User: The target is a DUF1127 domain-containing protein from Rhodobacterales.

Target sequence: MAYANATQTAEFGFTARFTAFKNSVAQRMARYRVYRETLVELESLTDRDLNDLGLSRAGIKAVALEAAYGN

Starting antibody Fv, numbered sequentially along each chain: VH: EVQLVESGGGLVQPGGSLRLSCAASGFTLSQYYIHWVRQAPGKGLEWVGWILPFIGNTNYADSVKGRFTISADTSKNTAYLQMNSLRAEDTAVYYCARLQGPIASITPSKISIAYWGQGTLVTVSS VL: DIQMTQSPSSLSASVGDRVTITCRASQDRRDYLAWYQQKPGKAPKLLIYSLSSLQSGVPSRFSGSGSGTDFTLTISSLQPEDFATYYCQQLAGARWTFGQGTKVEIK

Folding the sequences together gives this model.
Amino acid sequence: MAYANATQTAEFGFTARFTAFKNSVAQRMARYRVYRETLVELESLTDRDLNDLGLSRAGIKAVALEAAYGN
Amino acid sequence: EVQLVESGGGLVQPGGSLRLSCAASGFTLSQYYIHWVRQAPGKGLEWVGWILPFIGNTNYADSVKGRFTISADTSKNTAYLQMNSLRAEDTAVYYCARLQGPIASITPSKISIAYWGQGTLVTVSS
Amino acid sequence: DIQMTQSPSSLSASVGDRVTITCRASQDRRDYLAWYQQKPGKAPKLLIYSLSSLQSGVPSRFSGSGSGTDFTLTISSLQPEDFATYYCQQLAGARWTFGQGTKVEIK
């Protein structure tokens, strides 16, 4: 019973670690996509639109960063 | 389910102070403009102000500026309205409210106030 | 400084009538123009946003239109559940400003 698992445990451990790495990369790419999409949308607004929303042109990068990386 | 629950209303004398709370659930408060809107008995809606909690930016109606302060505690998912130097004309039901979308997807078409609490009554009377 | 003026302040109508409520604004920010319904003892409910877009769950008998500084909410066939007060709202200069309201009474 006990000795049958060492090789399979190592393969399972490697596969689980590789999957965790892929998910971490995917999550970072998804957050960057949110950042870019938010920034592009805010950059497309006029200065009047930004003012009406209580934002400034100088501050839109900080807003996009929070949208993507704020939890 | 998106919910906003106001609390802290009551009877207070003119010149007094009161703090209202707005407990949010079903969404992350820091990602949204949070508004306070009030309605005096038999009267219309009056916008009071907003906060964008992750930045801490606020804006206020002229009728309350200098007397009211909006704040947020993101760890409790709660916004607050601190009301000082209260006057009889501040008597109203106070609502907290959220926009249609978060800051991440804010556009001119998504900035209308879509989610409202049940309101809490503040009475300023001798 | 935004000012919003609604007319009429109240009206009475029968079930099935076409009802029109108008809102005049001091500024042309139609992209931010919204309409709300409020029933006695209840919080307001968003009906129309961005001038003419229908909020999810709102019946198609409600519609919004307008240009310049004059805006209109129309109920094409008034229903008993439409007894309420209606508010227009506009955003400019980082301020959300409401009209004074229009009370709709069912005859």
């Amino acid at each position: 019973m006990a000795y049958a698992n060492a090789t399979q445990t190592a393969e399972f451990g490697f596969t689980a670690r590789f999957t965790a790495f892929k998910n971490s990369v995917a999550q970072r790419m998804a957050r960057y996509r949110v950042y870019r999409e938010t920034l592009v949308e805010l950059e497309s607004l006029t200065d009047r639109d930004l003012n009406d929303l209580g934002l400034s042109r100088a501050g839109i990068k900080a807003v996009a960063l929070e949208a993507a990386y704020g939890n | 389910e998106v919910q906003l629950v106001e609390s802290g209303g009551g009877l207070v004398q003119p010149g007094g102070s009161l703090r209202l709370s707005c407990a949010a659930s079903g969404f992350t408060l820091s990602q949204y403009y949070i508004h306070w809107v009030r309605q005096a008995p038999g009267k219309g809606l009056e916008w009071v102000g907003w906060i964008l909690p992750f930045i801490g930016n606020t804006n206020y109606a002229d009728s309350v500026k200098g007397r009211f302060t909006i704040s947020a505690d993101t760890s409790k998912n709660t916004a607050y309205l601190q009301m000082n130097s209260l006057r009889a004309e501040d008597t109203a039901v106070y609502y907290c409210a959220r926009l249609q979308g978060p800051i991440a997807s804010i556009t001119p078409s998504k900035i209308s106030i879509a989610y409202w609490g049940q309101g809490t009554l503040v009475t300023v009377s001798s | 400084d935004i000012q919003m003026t609604q007319s009429p302040s109240s009206l009475s109508a029968s079930v099935g009538d076409r009802v029109t409520i108008t809102c005049r604004a001091s500024q042309d920010r139609r992209d931010y123009l919204a309409w709300y319904q409020q029933k006695p003892g209840k919080a307001p409910k968003l009906l129309i946003y961005s001038l003419s877009s229908l909020q999810s769950g709102v019946p198609s008998r409600f519609s919004g239109s307008g240009s310049g500084t004059d805006f209109t909410l129309t109920i094409s066939s008034l229903q008993p559940e439409d007894f309420a007060t209606y508010y227009c709202q506009q955003l400019a200069g980082a301020r959300w400003t409401f009209g004074q309201g229009t009370k709709v009474e069912i005859k």

All structures and changes in binding discussed here are predicted, not measured.

Should heavy-chain I103L be considered a gain-of-binding variant?

Expert: No, it is predicted to be about neutral. In CDR-H3, leucine rests against target V63 as isoleucine does, suggesting that either hydrophobic shape suits this spot. Heavy-chain A104 loses touch with target A67, and heavy-chain T107 with target E41, at no evident cost. The starting design remains the incumbent.

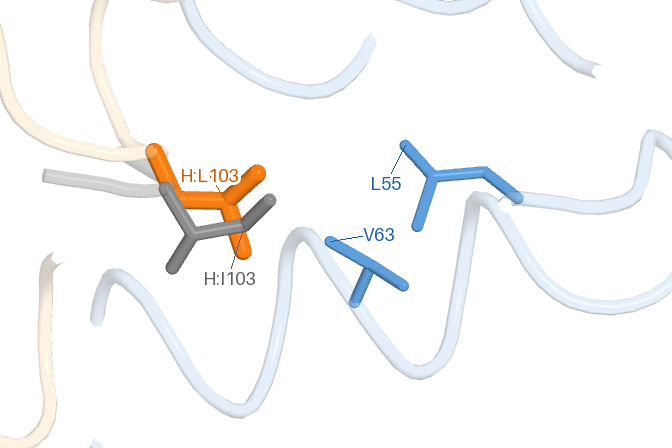
Heavy-chain I103L near target L55 and V63, with the old side chain gray, the new one orange and target residues blue. Here and below, any dashes link polar atoms that lie close in one sampled model; a bond that most other predictions lack is treated as absent in the text.

User: How do light-chain Y32R and L91K together affect the favourability of binding?

Expert: It is predicted to go down, so neither is kept. In the incumbent, Y32 in CDR-L1 hydrogen-bonds to target D49 and lies against target D52, which L91 in CDR-L3 also touches. Positive side chains might seem a natural match for these aspartates, but the variant has no reliable modelled pose. Shape may matter more than added charge, though the mutations cannot be judged separately.

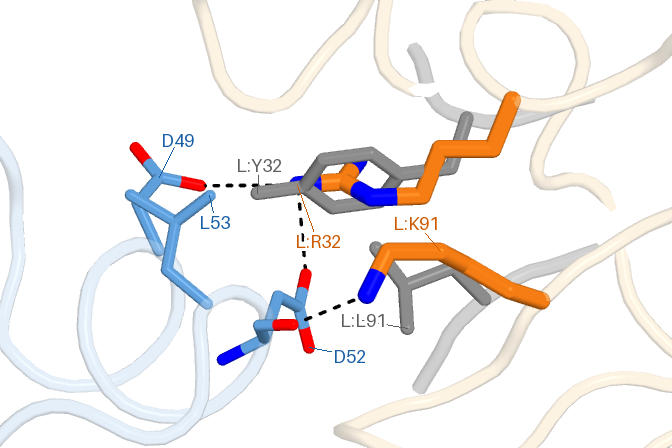
Light-chain Y32R and L91K with target D49, D52 and L53.

User: Could light-chain R29V weaken the interaction?

Expert: Yes, the prediction is weaker binding, and R29 stays. This CDR-L1 arginine forms salt bridges with target D49 and D52 while lying against target R48, despite their like charges. The valine variant cannot be placed with confidence. A short, uncharged side chain presumably has no way to replace that pairing with the aspartates.

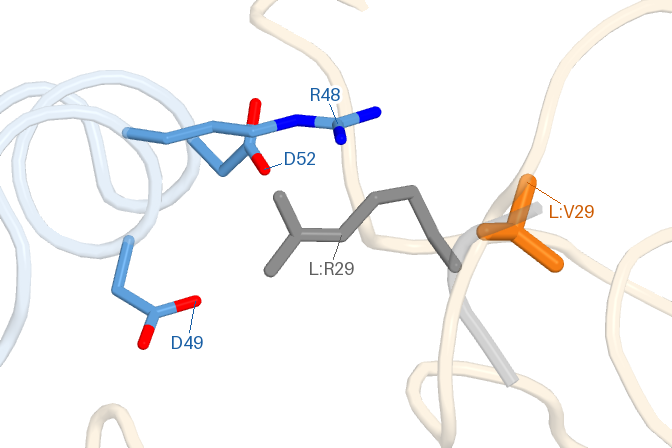
Light-chain R29V, laid onto the earlier design's pose, with target R48, D49 and D52.

User: Does heavy-chain Y33S gain binding?

Expert: No, it is predicted to lose binding and is dropped. Y33 in CDR-H1 both covers target L53 and hydrogen-bonds to its backbone. No dependable pose emerges with serine, which keeps a hydroxyl but probably lacks the reach and the ring surface for those jobs.

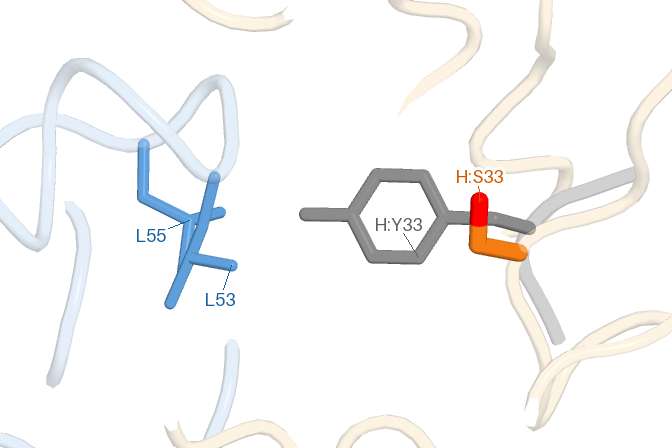
Heavy-chain Y33S with target L53 and L55.

User: What does light-chain L91Y do to the favourability of binding?

Expert: It lowers the computed favourability, so leucine stays. Tyrosine keeps the contact with target D52 and reaches target L53, while light-chain A94 also settles against D52. However, light-chain Q27 loses its hydrogen bond to target R48, and light-chain R29 loses its packing on R48 and its salt bridge to target D49. The larger ring seems to gain local contact at the expense of CDR-L1.

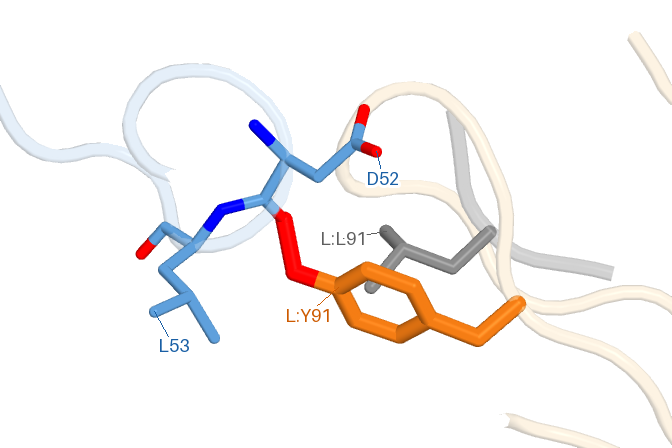
Light-chain L91Y with target D52 and L53.

User: Might heavy-chain A104T weaken the interaction?

Expert: Unlikely; it is predicted to strengthen it, and this variant becomes the incumbent. The CDR-H3 position keeps its backbone hydrogen bond to target T38 but no longer touches target A67. Heavy-chain Q31 now hydrogen-bonds to the backbone of A67, heavy-chain F54 leans on A67, and heavy-chain I55 takes over from I103 against target V63. Heavy-chain T107 leaves target E41. The benefit may come from this resettling of neighbouring loops around a slightly larger residue.

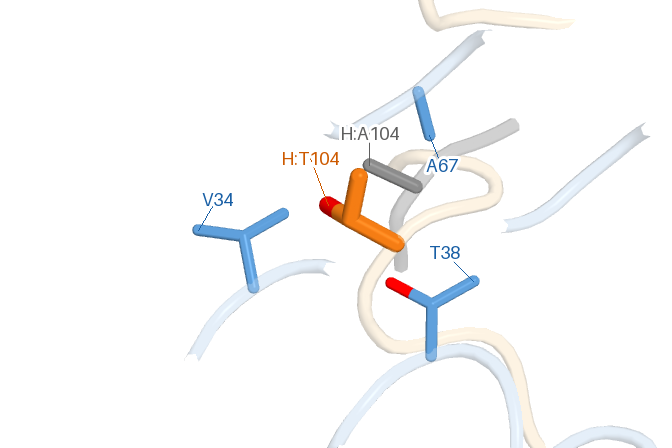
Heavy-chain A104T with target V34, T38 and A67.

User: Is heavy-chain I106L with light-chain L91S a gain-of-binding variant?

Expert: No, a large loss is predicted, and the pair is discarded. I106 in CDR-H3 sits against target L53, and L91 against target D52; the variant yields no trustworthy pose. Changing the branching of one side chain while shrinking the other may loosen the fit around these adjacent helical residues, but neither mutation can be blamed individually.

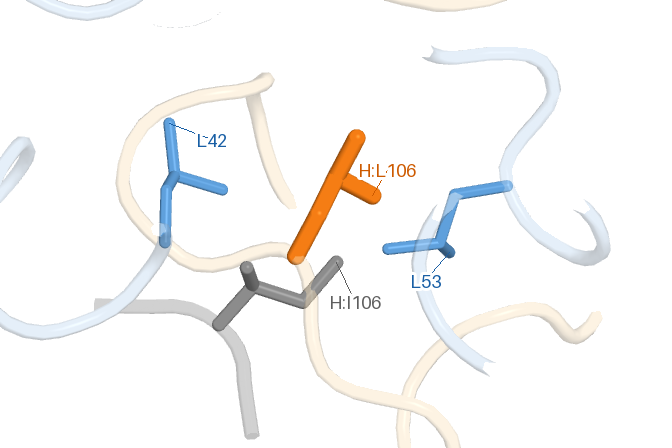
Heavy-chain I106L with target L42 and L53.

User: How is the favourability of binding affected by light-chain R29A?

Expert: It falls sharply in the prediction, so the incumbent stands. Alanine offers neither the charge that pairs with target D49 and D52 nor the length that lies along target R48, and the pose is again uncertain. Together with valine, this suggests that small nonpolar residues cannot stand in for this arginine.

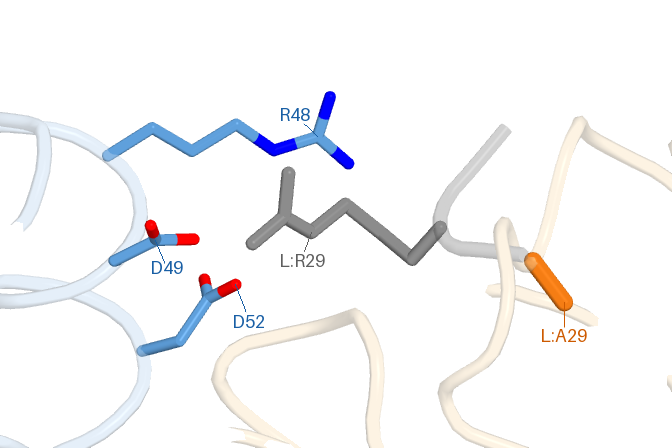
Light-chain R29A with target R48, D49 and D52.

User: Could heavy-chain Q31L weaken binding?

Expert: Yes, it is expected to, and Q31 is retained. The CDR-H1 glutamine hydrogen-bonds to the backbone of target A67, whereas leucine only grazes that residue. Heavy-chain I55 also loses target V63, although heavy-chain N57 gains a hydrogen bond to the backbone of target G54. The site appears to prefer a polar side chain that can engage backbone.

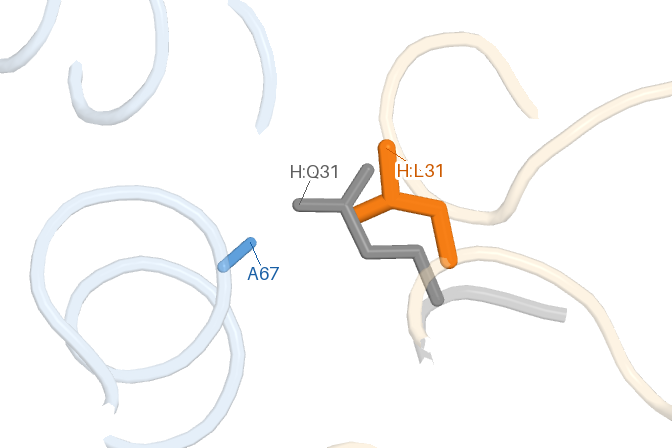
Heavy-chain Q31L with target A67.

User: Do light-chain G93D and A94G together count as a gain of binding?

Expert: Yes, a gain is predicted, and both enter the incumbent. These CDR-L3 positions keep their backbone hydrogen bonds to target D52, even though D93 brings a like charge close to it. Heavy-chain W50 gains packing on target L53, heavy-chain I106 reaches target L42, and light-chain Y32 shifts its packing from D52 to target D49. Moving the flexible glycine along the loop may allow a better fit, but neither mutation is tested alone.

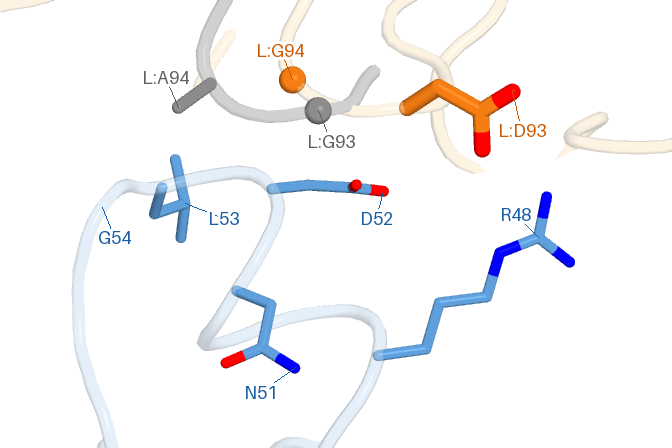
Light-chain G93D and A94G with target R48, N51, D52, L53 and G54.

User: Which way does heavy-chain T104Y move the favourability of binding?

Expert: Steeply down, by prediction, so threonine stays. Tyrosine presses on target T38 and A67, but the backbone hydrogen bond to T38 disappears. Heavy-chain Q31 and F54 also lose their hold on A67. The position seems to have room for the small step from alanine to threonine, while a ring displaces its neighbours.

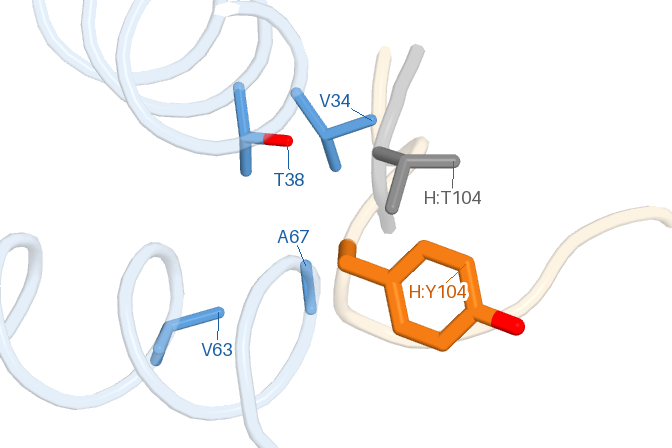
Heavy-chain T104Y with target V34, T38, V63 and A67.

User: Could heavy-chain N57D weaken the interaction?

Expert: Yes, it is predicted to weaken it greatly and is rejected. In the incumbent, N57 in CDR-H2 hydrogen-bonds to the backbone of G54, in a target loop. Aspartate makes no lasting contact, plausibly because it lacks the amide's hydrogen-bond donor. Heavy-chain Y33 and W50 stop packing on target L53, and heavy-chain Q31 loses its bond to target A67. New contacts from heavy-chain I55 to target E66, light-chain Y32 to target D52 and light-chain L91 to target L53 apparently do not compensate.

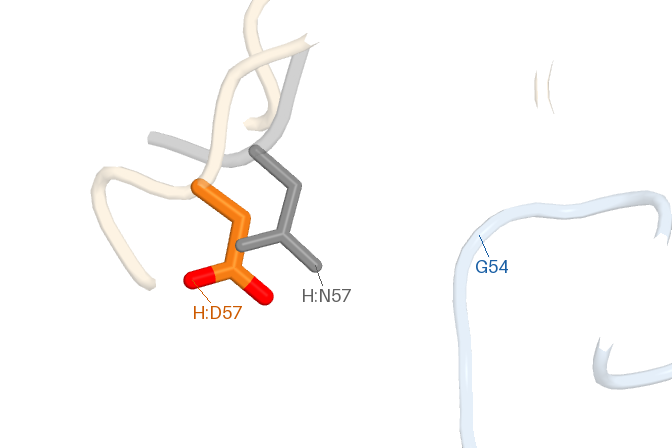
Heavy-chain N57D with target G54.

User: Should heavy-chain Y33R with light-chain G94L be considered a gain-of-binding variant?

Expert: No, predicted binding is far weaker, and neither is carried forward. The incumbent uses Y33 to cover target L53 and bond to its backbone, and the backbone of G94 to bond to target D52. The variant has no convincing pose. Arginine may be a poor substitute for the ring, and leucine may crowd CDR-L3, but their effects cannot be separated.

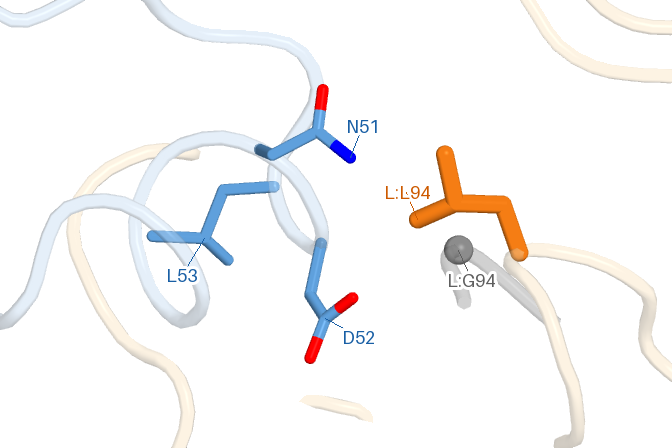
Light-chain G94L with target N51, D52 and L53.

User: How does heavy-chain F54L affect the favourability of binding?

Expert: It goes up in the prediction, making this variant the incumbent. Leucine in CDR-H2 lies against target E66 and A67, just as phenylalanine does, so the contacts do not explain the gain. A smaller aliphatic side chain may simply sit more comfortably on this helix.

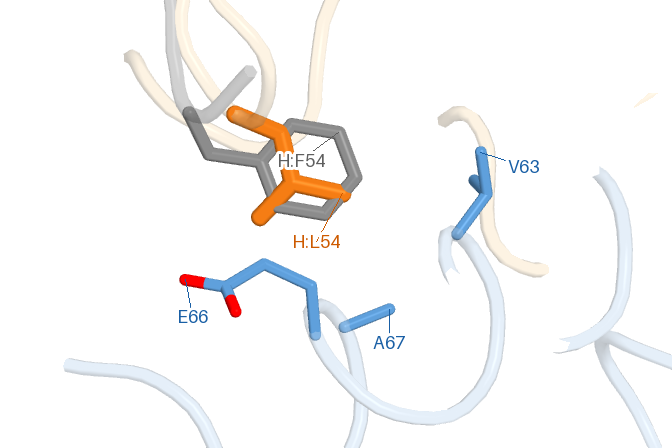
Heavy-chain F54L with target V63, E66 and A67.

User: Might light-chain R30P weaken the interaction?

Expert: Unlikely; predicted binding stays similar, and the incumbent is unchanged. Neither arginine nor proline at this CDR-L1 position makes a persistent target contact. Unlike neighbouring R29, this arginine appears dispensable.

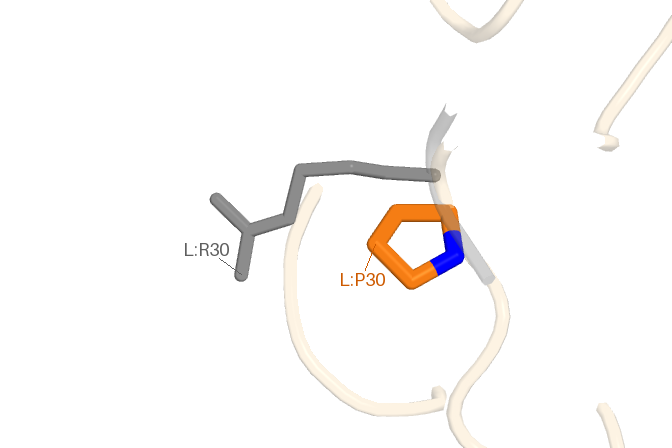
Light-chain R30P, with no target residue close enough to be drawn.

User: Which design comes out best, and what does this target want from a binder?

Expert: The best carries heavy-chain F54L and A104T with light-chain G93D and A94G. It is predicted to bind far better than the start, with moderate confidence in the modelled interface.

Final sequence: VH: EVQLVESGGGLVQPGGSLRLSCAASGFTLSQYYIHWVRQAPGKGLEWVGWILPLIGNTNYADSVKGRFTISADTSKNTAYLQMNSLRAEDTAVYYCARLQGPITSITPSKISIAYWGQGTLVTVSS VL: DIQMTQSPSSLSASVGDRVTITCRASQDRRDYLAWYQQKPGKAPKLLIYSLSSLQSGVPSRFSGSGSGTDFTLTISSLQPEDFATYYCQQLADGRWTFGQGTKVEIK

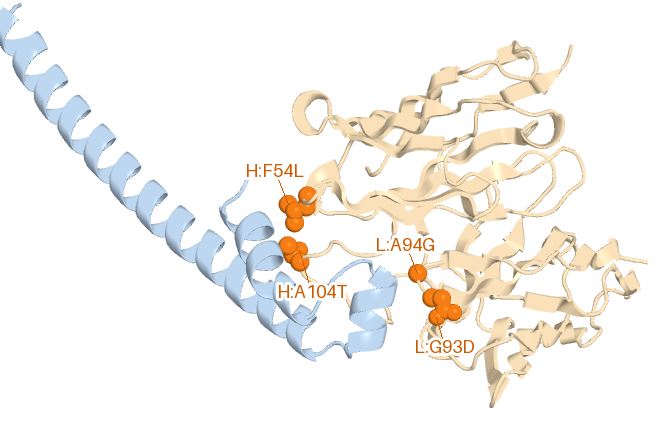
The final complex, with the target pale blue, the binder pale orange and side chains that differ from the start as orange spheres.

The predictions favor a light chain that meets target R48, D49 and D52 with a long, positive side chain at 29 and hydrogen-bonding groups at Q27 and Y32. Leucine at light-chain 91 fares better than tyrosine, and the D93 and G94 pair holds D52 through its backbone.

Target L53 is surrounded by aromatic and aliphatic side chains: heavy-chain Y33, W50 and I106, and light-chain W96. Amides suit heavy-chain 31 and 57, where they bond to the backbones of target A67 and G54. Moderately sized residues suit the remaining helical surface, with heavy-chain L54 on target E66 and A67, heavy-chain I55 on target V63, and heavy-chain T104 on target T38, which it packs against rather than hydrogen-bonds in the final model.

The predictions argue against small nonpolar residues at light-chain 29, serine at heavy-chain 33, leucine at heavy-chain 31, negative charge at heavy-chain 57, and bulky rings at heavy-chain 104 or light-chain 91. Adding positive charge at light-chain 32 and 91 together is also disfavored, despite the target's nearby aspartates.